The surface covered by this nanobody is a patch of the molybdate transport system regulatory protein where a pair of strands and their adjoining loops meet the start of a helix. It presents prolines, valines and a methionine among small polar residues, with a histidine in one loop and charged residues along the helix.

Target sequence: MTKSPNDQPRADAPAPAQAQKPARPDVRFRMRIIQDGTIALGPGKVSLLEAVREHGSISAAARSLNMSYRRAWLLMDELNRALASPATVSEHGGQSGGGSMLTPVGEEIVRLYRSIEARAAAVCEAEIEALVKLVKT

Starting nanobody: QWQLVESGGGLVQAGGSLRLSCTASGFTGTIVGRGWYRQTAGNEREWVAFILSGGLILYADSVKGRFTISRDNAKNTVYLQMNSLKPEDTAVYYCAAIVYEDGPYYYYWGQGTPVTVSS

All structures and outcomes here are computed, and none has been checked by experiment. Numbering runs sequentially along each chain and follows no antibody scheme. Each step makes one mutation in the best design so far and is compared with that design.

Step 1 is Y105N, in CDR3. The tyrosine rests on target P86 and V89, and its backbone hydrogen-bonds to that of target S90. Under Y105N, the interface is predicted to become weaker, so the tyrosine stays. Asparagine keeps the backbone bond and the P86 contact but no longer reaches V89, and binder W47 loses target E108. The ring probably supplies nonpolar coverage that a short polar side chain cannot.

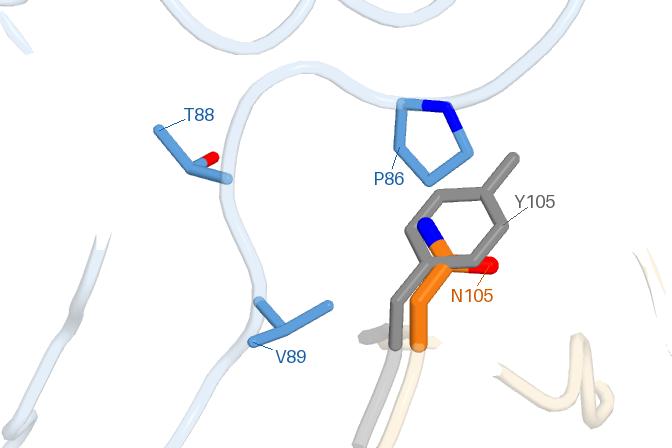
Y105N beside target P86, T88 and V89, with the old side chain in gray, the new one in orange and target residues in blue. Here and below, any dashes link polar atoms that lie close in one sampled model; only those that persist from model to model count as bonds in the text.

Step 2, Y108S, changes a CDR3 tyrosine that lies against target H92. It yields a binder expected to grip about as firmly as the best design so far, and is not kept. Serine makes no lasting contact, and binder Y106 comes away from target S90. Both lost contacts appear to be worth little.

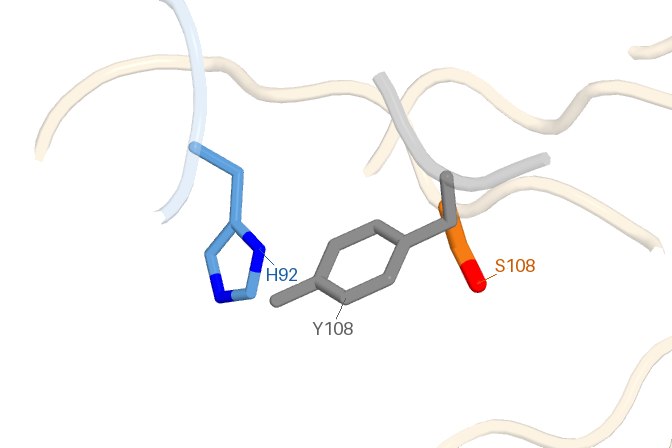
Y108S shown with target H92.

Step 3 is L58Y, at a CDR2 leucine that sits on P104, V105 and E108 of the target helix. Think of it as a large downgrade to predicted binding, which leaves the leucine in place. Tyrosine touches P104 and V105 but loses E108. Binder W47 also loses E108, binder L52 leaves V105, and binder V32 gives up its backbone bond to target S85. New hydrogen bonds from binder E101 and Y107 to target H92 and S90, respectively, do not compensate. Such scattered changes suggest that the ring fits the leucine's space poorly and shifts the whole binder.

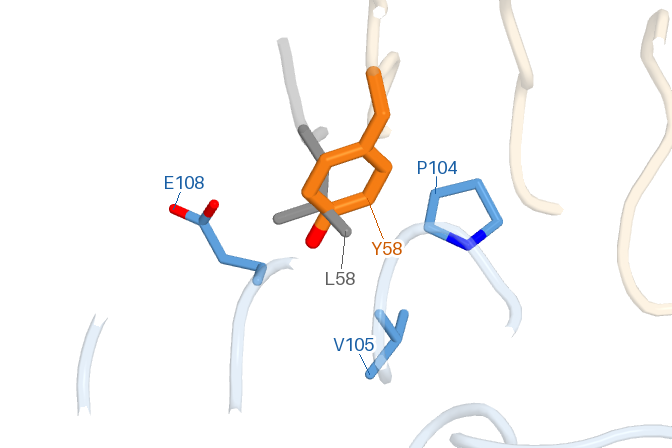
L58Y next to target P104, V105 and E108.

Step 4, Y108Q, returns to the tyrosine on target H92. By the model's reckoning, this variant is about as good a binder as the best design so far, which stays unchanged. Like serine, glutamine finds no stable partner, and binder Y106 again loses target S90. A ring seems dispensable here.

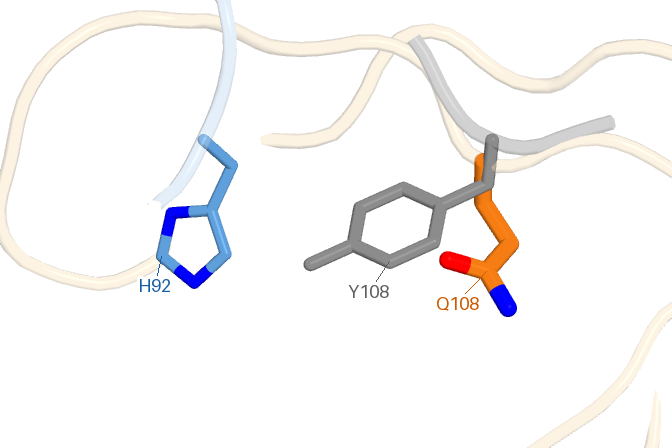
Y108Q shown with target H92.

Step 5 is F50N, in CDR2, where phenylalanine presses against target P104. Under this mutation the modelled interface weakens, and it is dropped. Asparagine still touches the proline, and binder Y105 gains target N80, but binder W47 loses target E107 and E108, and binder L58 loses E108 too. Aromatic faces pair well with proline rings, and this one may also help seat its neighbours on the helix.

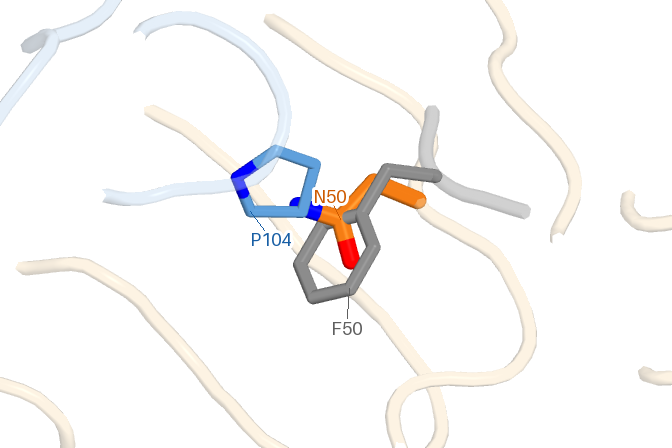
F50N beside target P104.

Step 6, T30P, replaces a CDR1 threonine that has no persistent contact with the target. The resulting binder is predicted to hold on about as firmly as before, and is set aside. Proline makes no contact either, and the loop apparently tolerates its stiffer backbone.

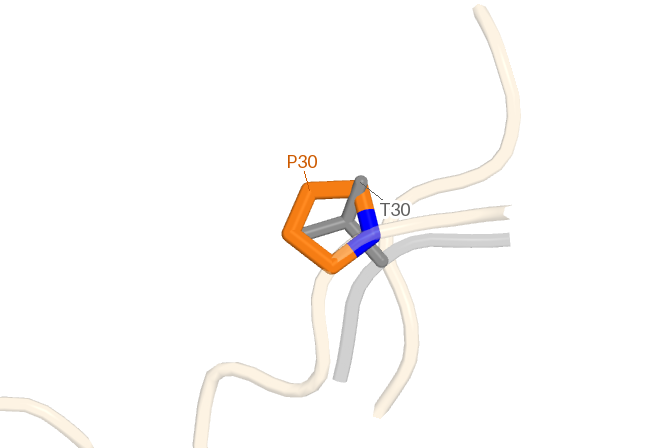
T30P, with no target residue near enough to be drawn.

Step 7 is Y106H, at a CDR3 tyrosine that leans on target S90 and H92. Think of it as neutral for predicted binding, so the tyrosine remains. The new histidine touches H92 and hydrogen-bonds to it, but leaves S90. The polar bond may roughly repay the lost packing.

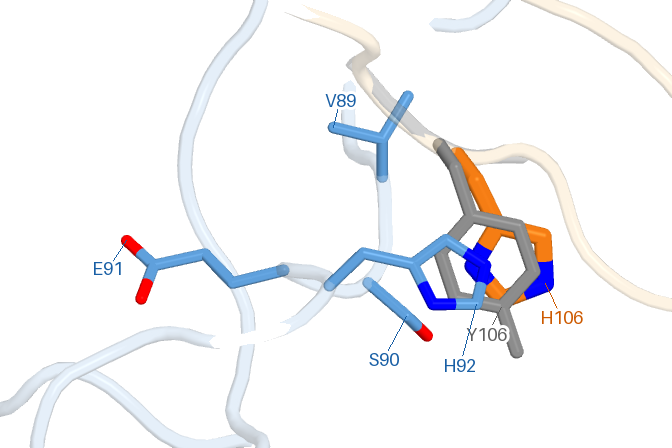
Y106H alongside target V89, S90, E91 and H92.

Step 8, Y105D, revisits the tyrosine that covers target P86 and V89 and pairs with the target backbone at S90. The model rates this variant a far weaker binder than the best design so far, and it is discarded. It cannot be placed on the target with confidence, so its contacts are unknown. Like asparagine, aspartate lacks the ring, and it adds a charge that is probably costly to bury against proline and valine.

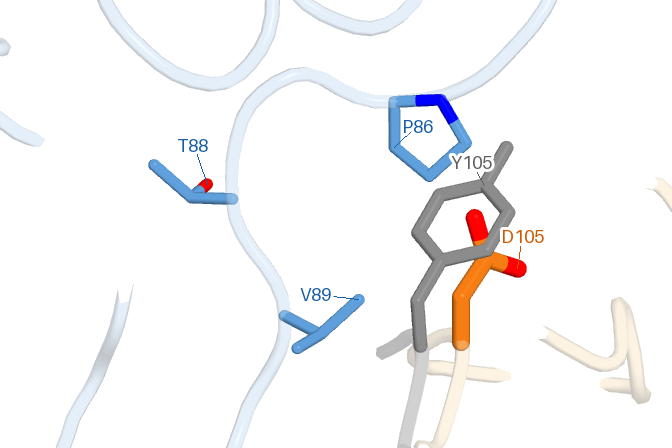
Y105D with target P86, T88 and V89.

Step 9, Y108E, puts an acid in place of the tyrosine lying on target H92. The computed interface becomes neither clearly stronger nor clearly weaker, and the mutation is not carried forward. Glutamate hydrogen-bonds to H92. Since serine and glutamine do about as well without that bond, it probably adds little.

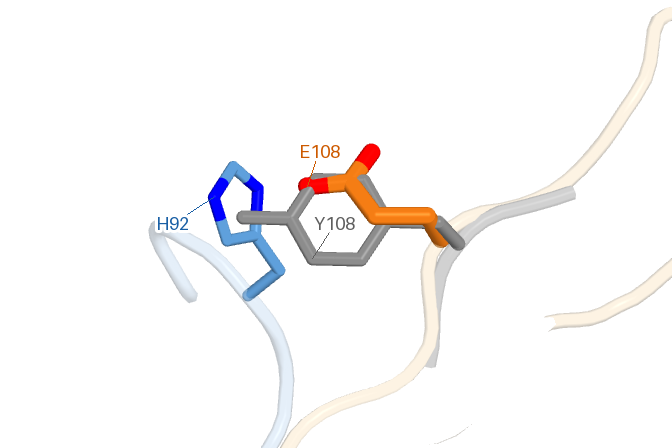
Y108E shown with target H92.

Step 10 is F50M, again at the phenylalanine on target P104. It yields a binder expected to grip less firmly, so phenylalanine is retained. Methionine keeps the proline contact, yet binder W47 loses target E107 and E108, as it does with asparagine. Being hydrophobic seems insufficient without the flat, rigid shape of the ring.

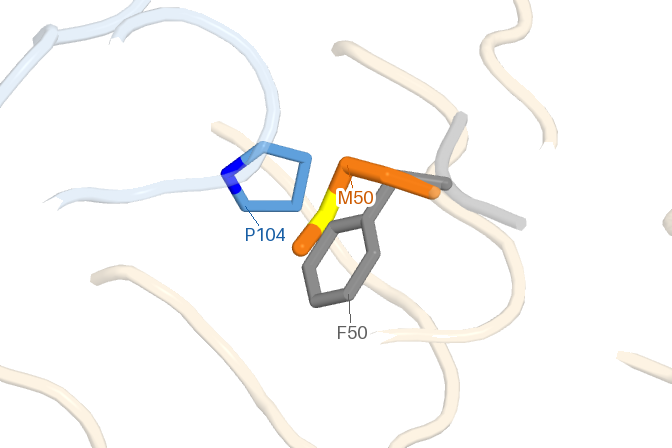
F50M beside target P104.

Step 11, L58Q, swaps the leucine on target P104, V105 and E108 for an amide. It amounts to a large downgrade in predicted binding and is not kept. No reliable arrangement of the complex emerges. Glutamine is probably too polar for the proline and valine, and together with the tyrosine result this suggests a site that needs a compact, nonpolar side chain.

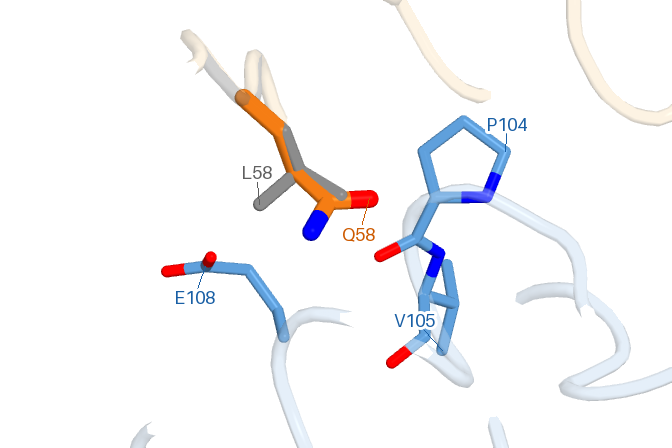
L58Q laid onto the earlier design's pose, with target P104, V105 and E108.

Step 12 is F50L, which gives the position facing target P104 a branched aliphatic side chain. By the model's reckoning, the variant binds far more weakly than the best design so far, and it is rejected. Its placement is too uncertain to read contacts from. The result again points to a need for the ring, though it is unclear why leucine fares worse than asparagine or methionine.

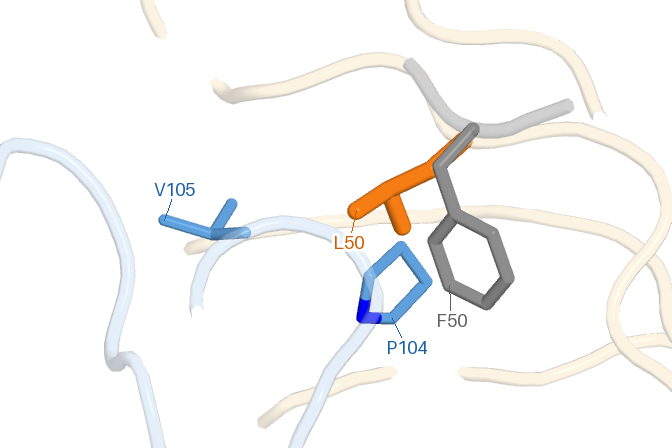
F50L near target P104 and V105.

Step 13, L52N, alters a CDR2 leucine that touches target S85 and V105. Under L52N, the interface is predicted to stay about as strong, and the best design so far is unchanged. Asparagine trades that packing for a hydrogen bond to S85. Binder Y37 gains target P104 and binder F50 gains target V105, while binder V32 loses its bond to S85 and binder W47 loses target E108. These gains and losses plausibly cancel.

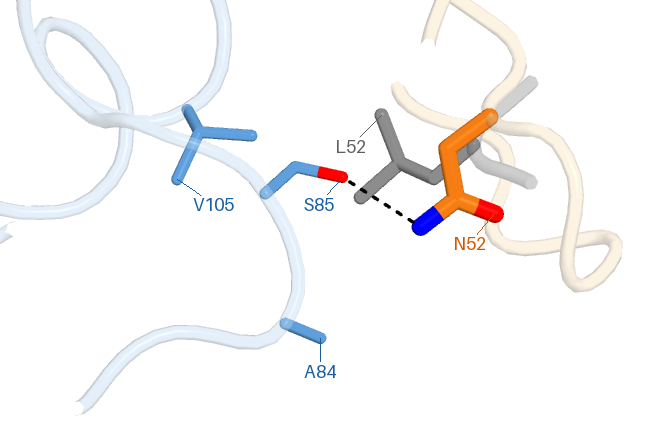
L52N among target A84, S85 and V105.

Step 14 is I98S, at a CDR3 isoleucine set against target P86 and T103. It produces a binder with a looser predicted grip, so isoleucine stays. Serine only grazes target S85 and V89. The small polar group probably leaves a gap where the isoleucine fills space between the two proteins.

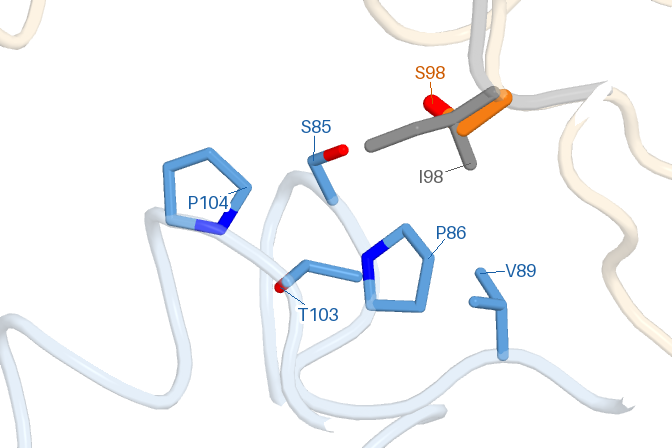
I98S with target S85, P86, V89, T103 and P104.

Step 15, V32T, changes a CDR1 valine that touches target P86 and bonds through its backbone to target S85. Think of it as neutral for computed binding. It is not adopted. Threonine has a hydrogen bond to S85 but loses the P86 contact. Its shape is close to valine's, which may be why the exchange matters so little.

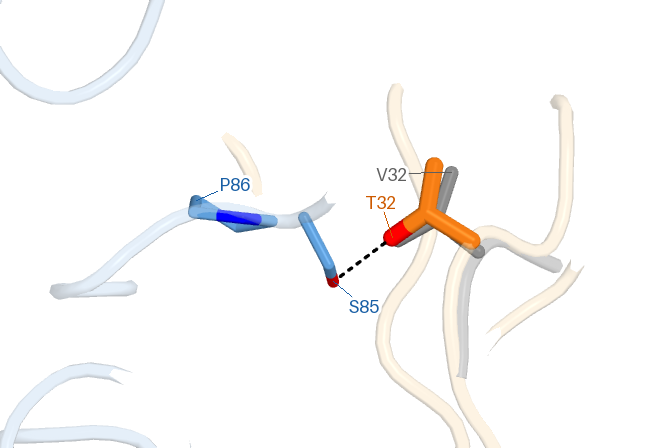
V32T next to target S85 and P86.

Step 16 is L52Y, back at the leucine on target S85 and V105. The model judges this variant a stronger binder, and it becomes the best design so far. Tyrosine touches the same residues, while binder V32 loses its backbone bond to S85, so the contacts alone do not explain the gain. The broad ring may cover this spot more fully than either leucine or asparagine.

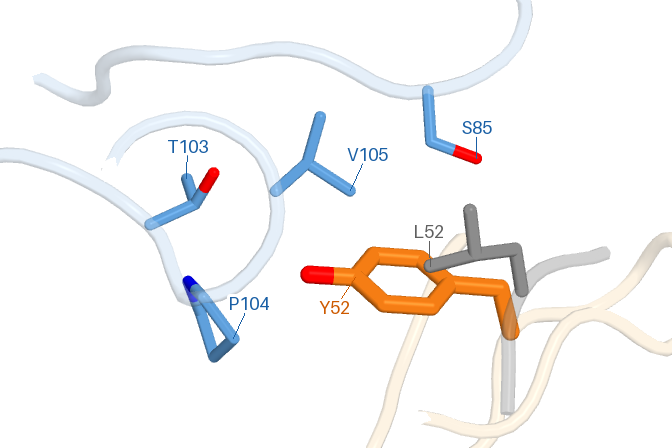
L52Y with target S85, T103, P104 and V105.

Step 17 adds P104G to the design carrying L52Y. This proline is the binder's own, in CDR3, and it just brushes target S90. Under P104G, the interface is predicted to become stronger, and the mutation is carried forward. Glycine has no lasting contact with the target, so any benefit is presumably indirect. A freer backbone might let the following residues settle along the target strand.

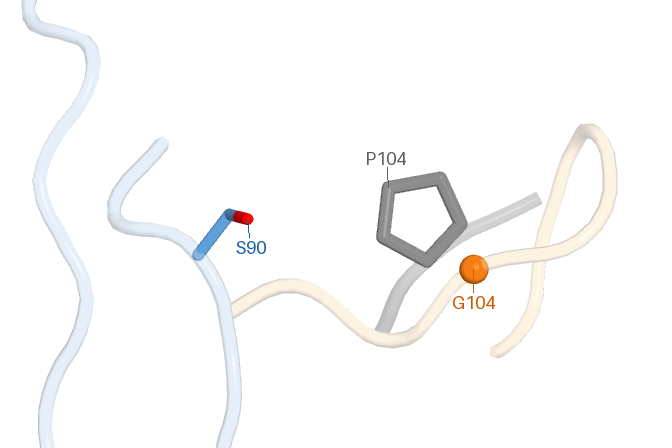
Binder mutation P104G near target S90.

Step 18 makes Y107I in the L52Y/P104G design, where this CDR3 tyrosine lies on target V89 and M101. It yields a binder expected to grip more firmly than the best design so far, and is kept. Isoleucine retains both contacts, adds target E91 and forms a backbone-to-backbone hydrogen bond with target S90. Beta-branched residues favor an extended backbone, which may help CDR3 pair with the strand while keeping a nonpolar side chain against the valine and methionine.

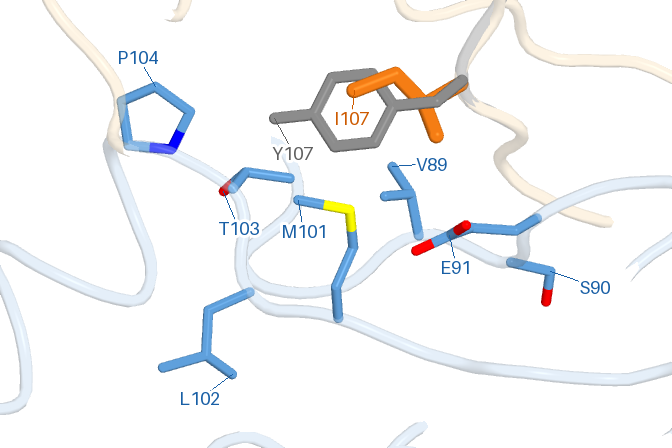
Y107I with target V89, S90, E91, M101, L102, T103 and P104.

The best design overall is L52Y/P104G/Y107I. Its complex is modelled with confidence, and its predicted binding is far better than that of the starting nanobody.

Final sequence: QWQLVESGGGLVQAGGSLRLSCTASGFTGTIVGRGWYRQTAGNEREWVAFIYSGGLILYADSVKGRFTISRDNAKNTVYLQMNSLKPEDTAVYYCAAIVYEDGGYYIYWGQGTPVTVSS

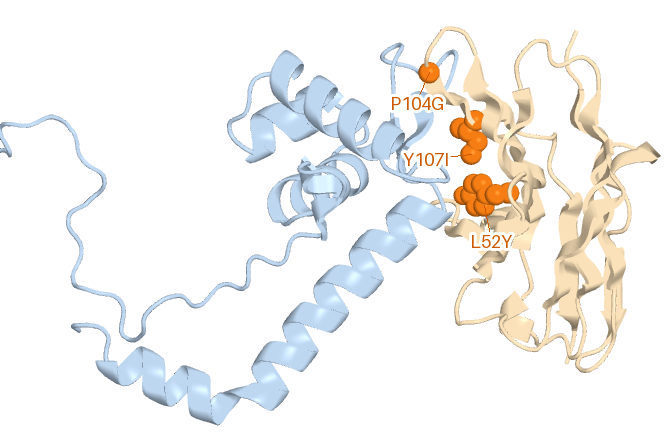
The whole final complex, with the target in pale blue, the binder in pale orange and the side chains that differ from the start, L52Y/P104G/Y107I, as orange spheres.

The predictions favor a binder that fits closely against two neighbouring parts of this target. At the start of the helix, target P104 and V105 are covered by CDR2, with help from framework W47. Here the preferred binder residues are aromatic phenylalanine at 50, compact nonpolar leucine at 58, and tyrosine at 52, which spans target S85 and V105.

Along the stretch from target P86 to H92, the predictions favor a CDR3 that pairs its backbone with target S90 and lays hydrophobic side chains nearby. On the binder, that means isoleucine at 98, a tyrosine ring at 105 and isoleucine at 107, with glycine preferred to proline at 104. Binder positions 30, 32, 106 and 108 tolerate the substitutions tried, and trading packing for a hydrogen bond to target H92 brings no clear predicted gain.

The changes to avoid on the binder, as far as the predictions go, are short polar side chains at 98 and 105, especially an acid at 105, a bulky ring or a polar amide at 58, and loss of the ring at 50, even when the replacement is hydrophobic.